# Mutating a minibinder against TusB

The target is the sulfurtransferase complex subunit TusB from Endozoicomonadaceae.

Target sequence: MAILHLINKPGEPINLCQRTLTSGDGILLLEDGIYLLNSNTSLLSTLTENHSIYFLDNDHRARGTLVHVKNIIAVDYAQFVDLTICYDHVISWF

Starting binder sequence: GRLSPERVRDLIEKEAAYLRLQEAYEQGRQKNPSAIAELKDFSDRAFEEIRASRPPGPALREAEEYQRRNLEAFERIMARLRQ

Modelled complex:
Amino acid sequence: MAILHLINKPGEPINLCQRTLTSGDGILLLEDGIYLLNSNTSLLSTLTENHSIYFLDNDHRARGTLVHVKNIIAVDYAQFVDLTICYDHVISWF
Amino acid sequence: GRLSPERVRDLIEKEAAYLRLQEAYEQGRQKNPSAIAELKDFSDRAFEEIRASRPPGPALREAEEYQRRNLEAFERIMARLRQ
Repeated sequence: MAILHLINKPGEPINLCQRTLTSGDGILLLEDGIYLLNSNTSLLSTLTENHSIYFLDNDHRARGTLVHVKNIIAVDYAQFVDLTICYDHVISWF
Repeated sequence: GRLSPERVRDLIEKEAAYLRLQEAYEQGRQKNPSAIAELKDFSDRAFEEIRASRPPGPALREAEEYQRRNLEAFERIMARLRQ
């Protein structure tokens, strides 16, 4: 069972989410969750070792953030939909 | 407030993404209704932001068409889930 976790804001949601992650789970950053690319670089870098981490490129470009984390995956809206098909469940941390 | 043409297009694409998700569910390519429930607000917020910005007529009509299609798909999916 693989879950795609959606994070749309900085702060505690990512910390709570990481405590529930199991093998095969992924994380997608969207909306204001994009700012985690800059505010939580170390955590995200560690998480990429065992989990796929994605971000909506449209939201990244809109906010002008920098991507410092290696092995993190940019997706557009069509690819976002494909991800929700590939995972068994979706959980939002909104 | 007025939105840039690029921002309006991005918001319309959010509505389109939700419709694509719902169509995948109806076609059997998506088998978990949690995504339908979790992303409805994502799409509804995009539409309301477009409407509030009072964009040019063609953009507004496109956004309204996606909202209509999304509502119709949502009702079909919810009706199937009530069975």

All structures and outcomes here are computed rather than measured, so read every effect on binding as a prediction.

## 1. E15Q

Would you keep the binder mutant E15Q or drop it?

Prediction: Keep it; modelled binding improves, making it the incumbent, the best design so far and the base for further mutation. Neither glutamate nor glutamine at this helix 1 position steadily touches the target, so contacts do not explain the gain.

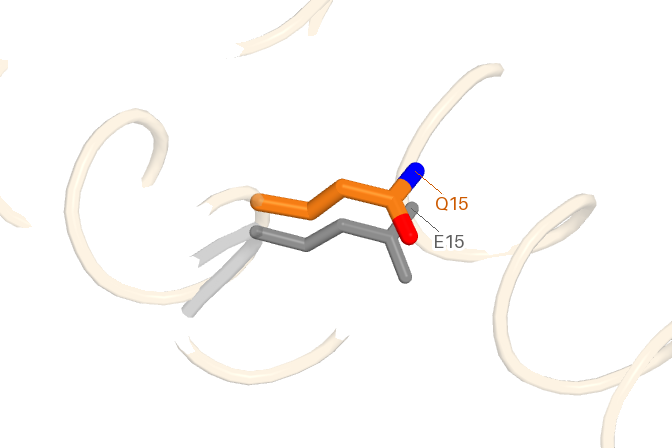
E15Q, with no target residue near enough to draw; close-ups show old side chains in gray, new ones in orange and target residues in blue. Here and below, any dashes link polar atoms that lie close in one sampled model; the text counts only contacts that most of the models share.

## 2. L21W

What does L21W do to binding?

Prediction: It greatly impairs computed binding and is dropped. In helix 1, binder L21 only grazes target V81 and T84. Tryptophan rests against both and hydrogen-bonds to T84, but binder N32 and E38 lose their packing against target D88 and I91, respectively. The bulky ring may unsettle the wider fit.

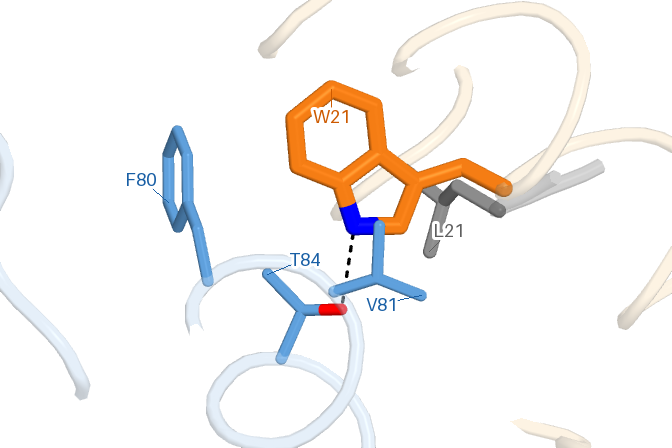
L21W beside target F80, V81 and T84.

## 3. N32T

Would N32T be preferred over the incumbent for engaging the target?

Prediction: No, the incumbent is expected to bind far better and stays. Binder loop residue N32 nestles against target D88 and H89, hydrogen-bonding to the D88 backbone and to H89. The mutant has no reliable placement, perhaps because the shorter, branched threonine cannot reproduce those bonds.

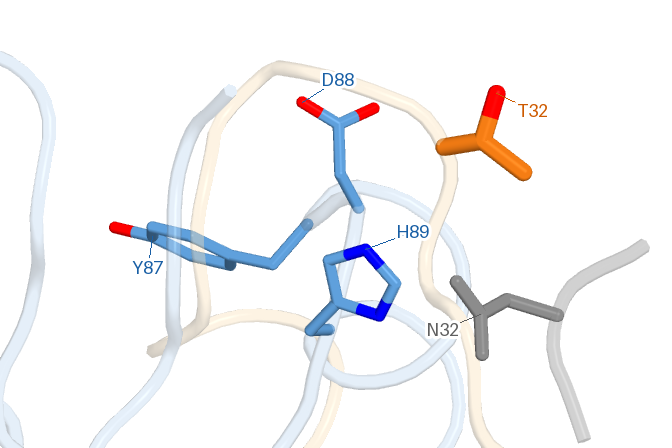
N32T with target Y87, D88 and H89.

## 4. R29Y/Q30V/F42W

What happens to binding if we go with R29Y/Q30V/F42W?

Prediction: Modelled binding is roughly unchanged, so the incumbent stays. In the binder's loop, position 29 brushes target I85 either way, while Q30V keeps contact with I85 but loses a hydrogen bond to the target's T84 backbone. In helix 2, F42W adds target Y77 to its contacts with L30 and F80. Among other shifts, binder K14 loses its salt bridge to target D59. Gains and losses may cancel.

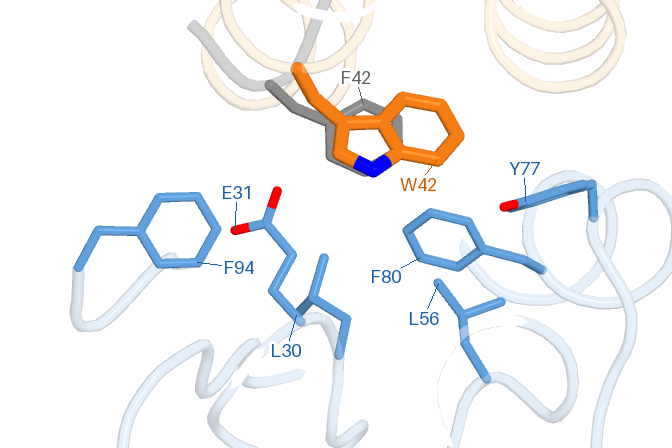
F42W among target L30, Y77, F80 and F94.

## 5. K14L

Is K14L likely to be harmful to binding?

Prediction: Yes, the expected harm is large, and the mutant is dropped. In helix 1, binder K14 forms salt bridges with target E31 and D59 and lies against Y77. Leucine keeps only the Y77 contact, suggesting that this acidic patch calls for a positive charge.

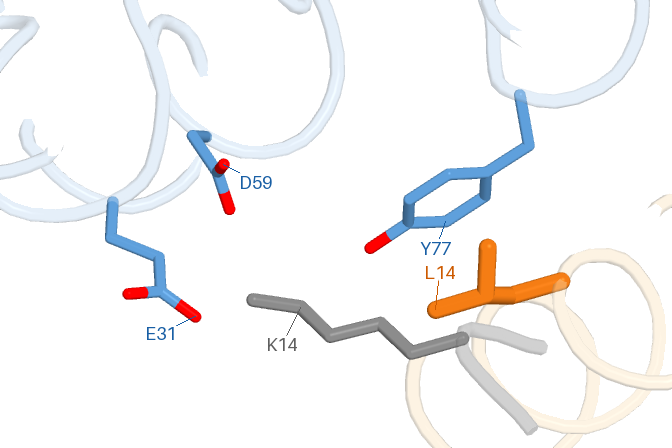
K14L near target E31, D59 and Y77.

## 6. S34M

Would S34M hurt the binder's grip on the target?

Prediction: No, computed binding holds about steady, and the incumbent stays. In helix 2, binder S34 touches target H89 and hydrogen-bonds to the V90 backbone, whereas methionine makes no lasting contact. A new hydrogen bond from binder Q30 to target T84 may compensate, or the serine may contribute little.

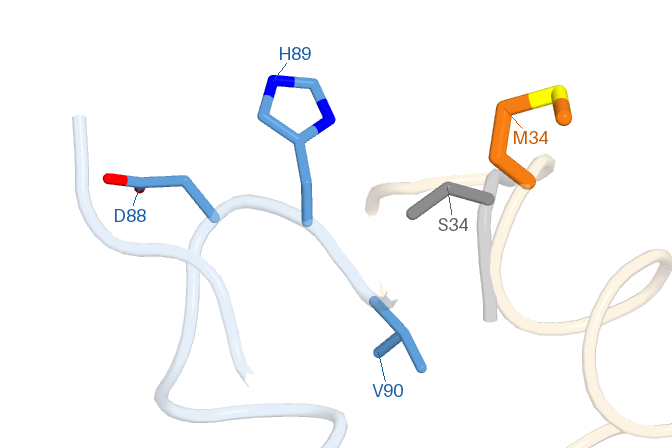
S34M with target D88, H89 and V90.

## 7. L21K

Would you keep L21K or drop it?

Prediction: Drop it; predicted binding suffers badly. Leucine's light touch on target V81 and T84 gives way to an uncertain binding arrangement. Charge may be costly beside this largely nonpolar surface; together with L21W, this suggests a need for a moderately sized hydrophobic residue.

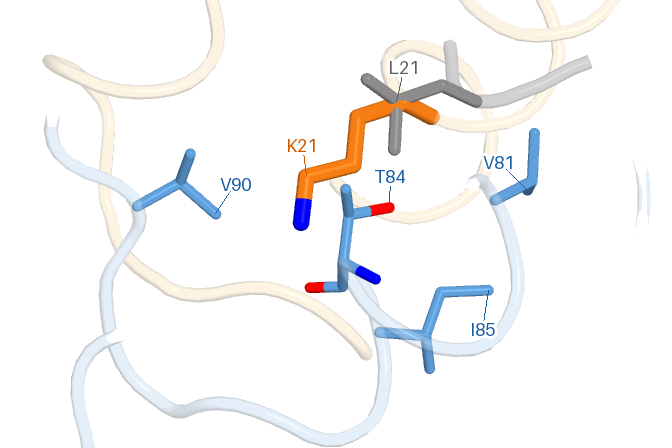
L21K beside target V81, T84, I85 and V90.

## 8. R20Y/A35S/E38K

How does R20Y/A35S/E38K affect binding?

Prediction: It severely impairs modelled binding and is discarded. Binder position 20, in helix 1, still meets target V81. In helix 2, A35S loosens contact with target V90, and E38K keeps only V90, giving up target I91 and hydrogen bonds to the S92 side chain and backbone. Losing those bonds is a plausible cause, but no mutation is isolated.

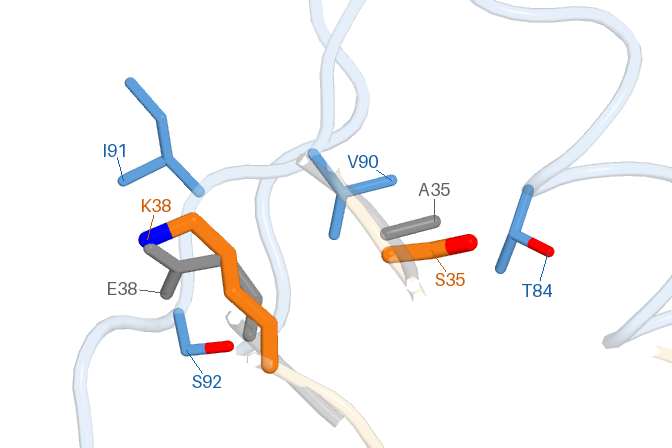
E38K and A35S with target T84, V90, I91 and S92.

## 9. E13F/L39H/R45N

Would E13F/L39H/R45N be preferred over the incumbent?

Prediction: No, the incumbent's computed binding is far better, and it stays. There, binder E13 in helix 1 hydrogen-bonds to target N58 and touches Y77. In helix 2, binder L39 sits against target L6 and F80, and binder R45 pairs with target E31. The mutant cannot be placed reliably. It removes two charges and makes a hydrophobic contact residue polar; any of these could matter.

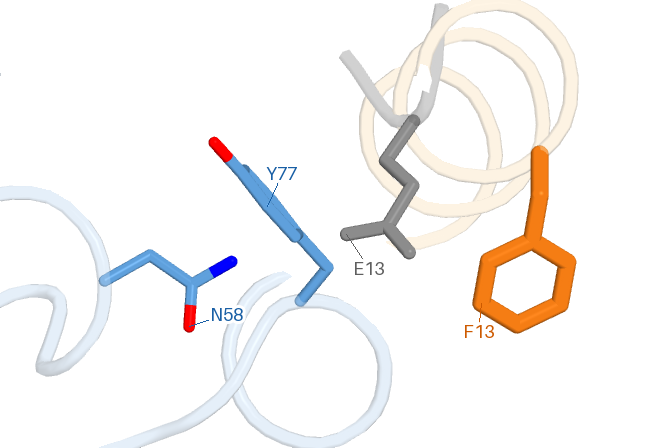
E13F near target N58 and Y77.

## 10. K14E/R20K/L39M

What happens to binding with K14E/R20K/L39M?

Prediction: Expected binding gets much weaker, so the mutant is dropped. No dependable structure shows what becomes of binder K14's salt bridges, or of the packing by binder R20 and L39 against target V81, L6 and F80. Repulsion between the new glutamate and target E31 and D59 is plausible, though the milder mutations may contribute.

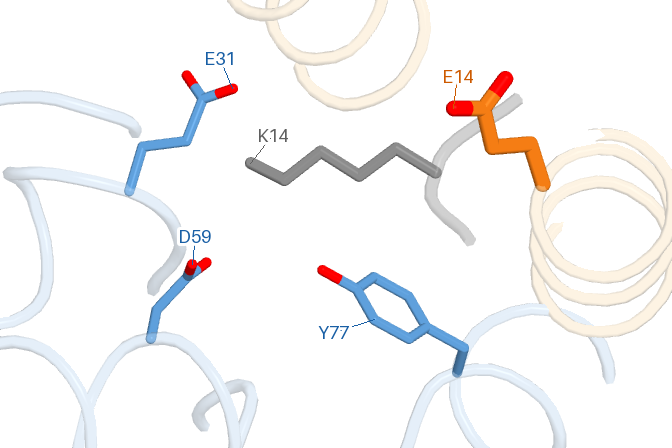
K14E with target E31, D59 and Y77.

## 11. A37R/F42Y/D44E

Is A37R/F42Y/D44E likely to harm binding?

Prediction: No, it is predicted to help, and all three mutations join E15Q in the new incumbent. Binder positions 37 and 44, in helix 2, have no stable target contact before or after. F42Y retains target L30 and F80 and adds E31 and F94. A hydroxyl-tipped ring may suit this hydrophobic patch with its acidic edge, but cannot take sole credit. Elsewhere, binder A24 gains contact with target I85, while binder K14 loses its bridge to target D59.

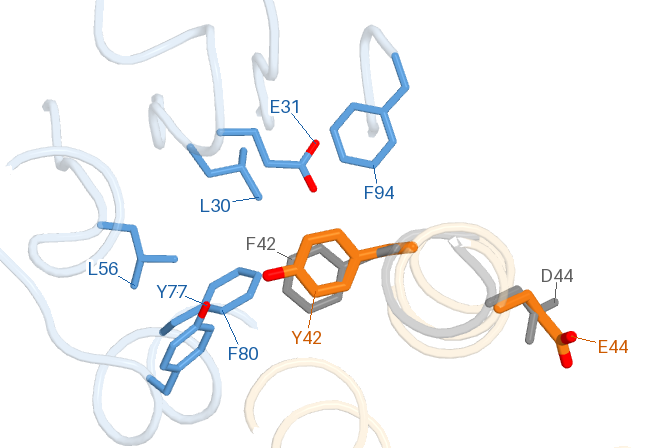
F42Y and D44E with target L30, E31, F80 and F94.

## 12. K14A

Would K14A hurt the binder's grip?

Prediction: Yes, it sharply weakens modelled binding and is dropped. Alanine still touches target Y77 but cannot form lysine's salt bridge to E31. As with K14L, binder D10 and Q30 also lose hydrogen bonds to target Y77 and T84, respectively, so the lysine may help seat the whole helix.

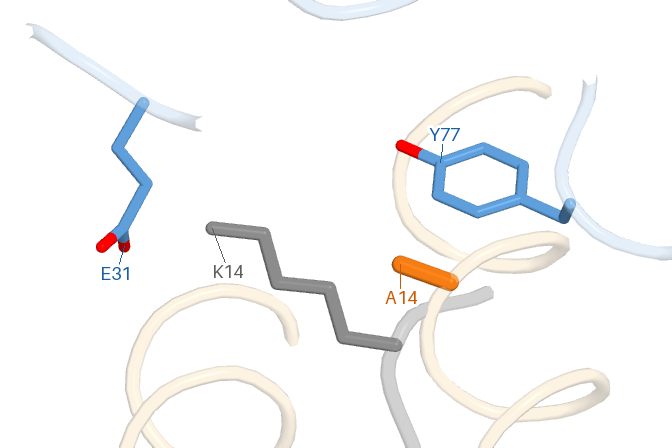
K14A beside target E31 and Y77.

## 13. K14A/Y25F/E75D

Would you keep K14A/Y25F/E75D or drop it?

Prediction: Drop it; computed binding suffers greatly. Binder positions 25 (helix 1) and 75 (helix 3) make no persistent target contact in either form. The bridge to target E31 disappears again, and a new one between binder R7 and target D59 apparently cannot replace it. K14A alone already produces a large loss.

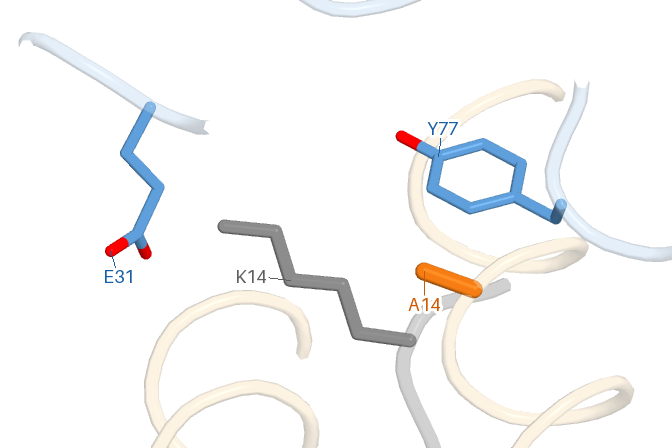
K14A with target E31 and Y77.

## 14. E38F

What does E38F do to binding?

Prediction: It strongly impairs predicted binding and is discarded. Binder E38 lies against target V90 and I91 and hydrogen-bonds to S92. Phenylalanine instead meets target L6, L30 and F94, while binder L39 loses contact with L6. Hydrophobic packing seems a poor substitute for the carboxylate's hydrogen bonds.

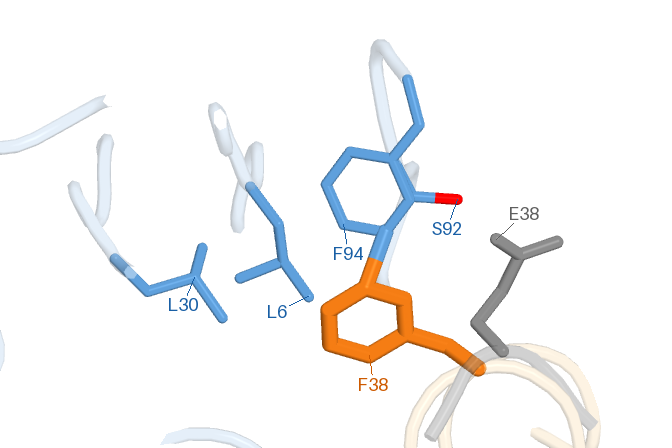
E38F among target L6, L30, S92 and F94.

## 15. E13V/R20V/E38Y

Would E13V/R20V/E38Y be preferred over the incumbent?

Prediction: No, the incumbent is expected to bind far better and remains. Its E13, R20 and E38 engage target residues including N58, V81 and S92, respectively, whereas the mutant's placement is unresolved. The result fits the other losses on replacing binder E38, although the causes cannot be separated.

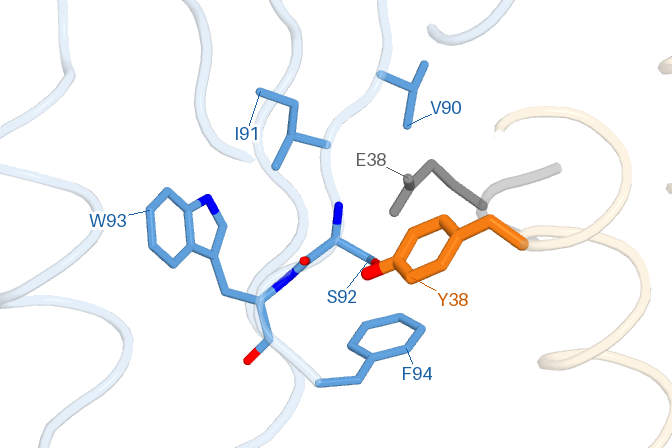
E38Y beside target V90, I91, S92, W93 and F94.

## 16. A17P

What happens to binding if we go with A17P?

Prediction: Modelled binding gets far weaker, and the mutant is dropped. Binder A17 only skims target Y77 and V81, yet with proline no convincing complex emerges. Proline lacks the backbone hydrogen needed for helical bonding and probably distorts helix 1 near binder K14.

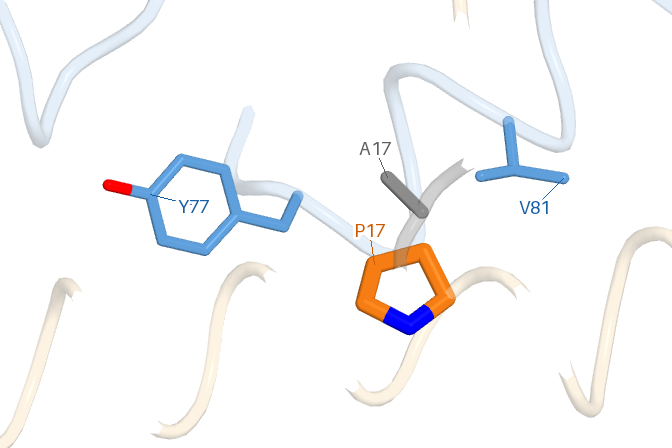
A17P near target Y77 and V81.

## What the target wants

The best design overall is mutant 11, carrying E15Q/A37R/F42Y/D44E. It is predicted to bind far better than the starting binder, with a confidently modelled interface.

Final binder sequence: GRLSPERVRDLIEKQAAYLRLQEAYEQGRQKNPSAIRELKDYSERAFEEIRASRPPGPALREAEEYQRRNLEAFERIMARLRQ

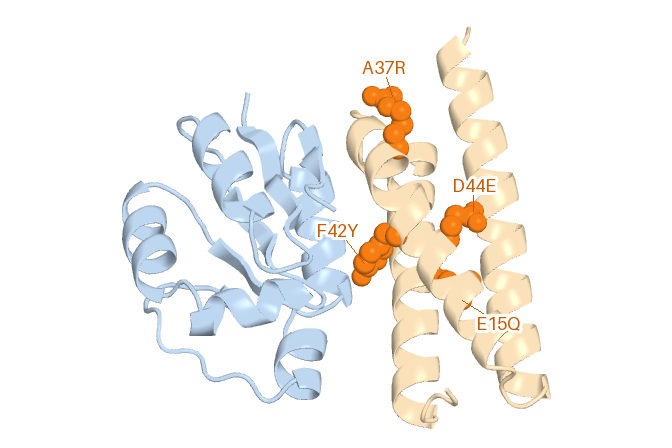
The final complex, with the target pale blue, the binder pale orange and the side chains changed by E15Q/A37R/F42Y/D44E as orange spheres.

The predictions most clearly favor three polar binder residues: positive K14 beside target E31, hydrogen-bonding N32 at target D88 and H89, and the E38 carboxylate at target S92. They also favor a medium-sized hydrophobic residue at binder position 21 and a helix-friendly one, such as alanine, at 17.

Evidence from combined mutations is less direct. It supports an aromatic ring at binder position 42 against target L30 and F80, and retaining the binder's hydrophobic L39 and charged E13, R20 and R45. Binder Q15, R37 and E44 belong to the favored sequence without steady target contacts, while positions 29, 30 and 34 appear tolerant.

The predictions argue against removing the binder's charge at 14, putting proline at 17, adding bulk or charge at 21, shortening N32 to threonine, or trading the hydrogen bonds at 38 for aromatic packing.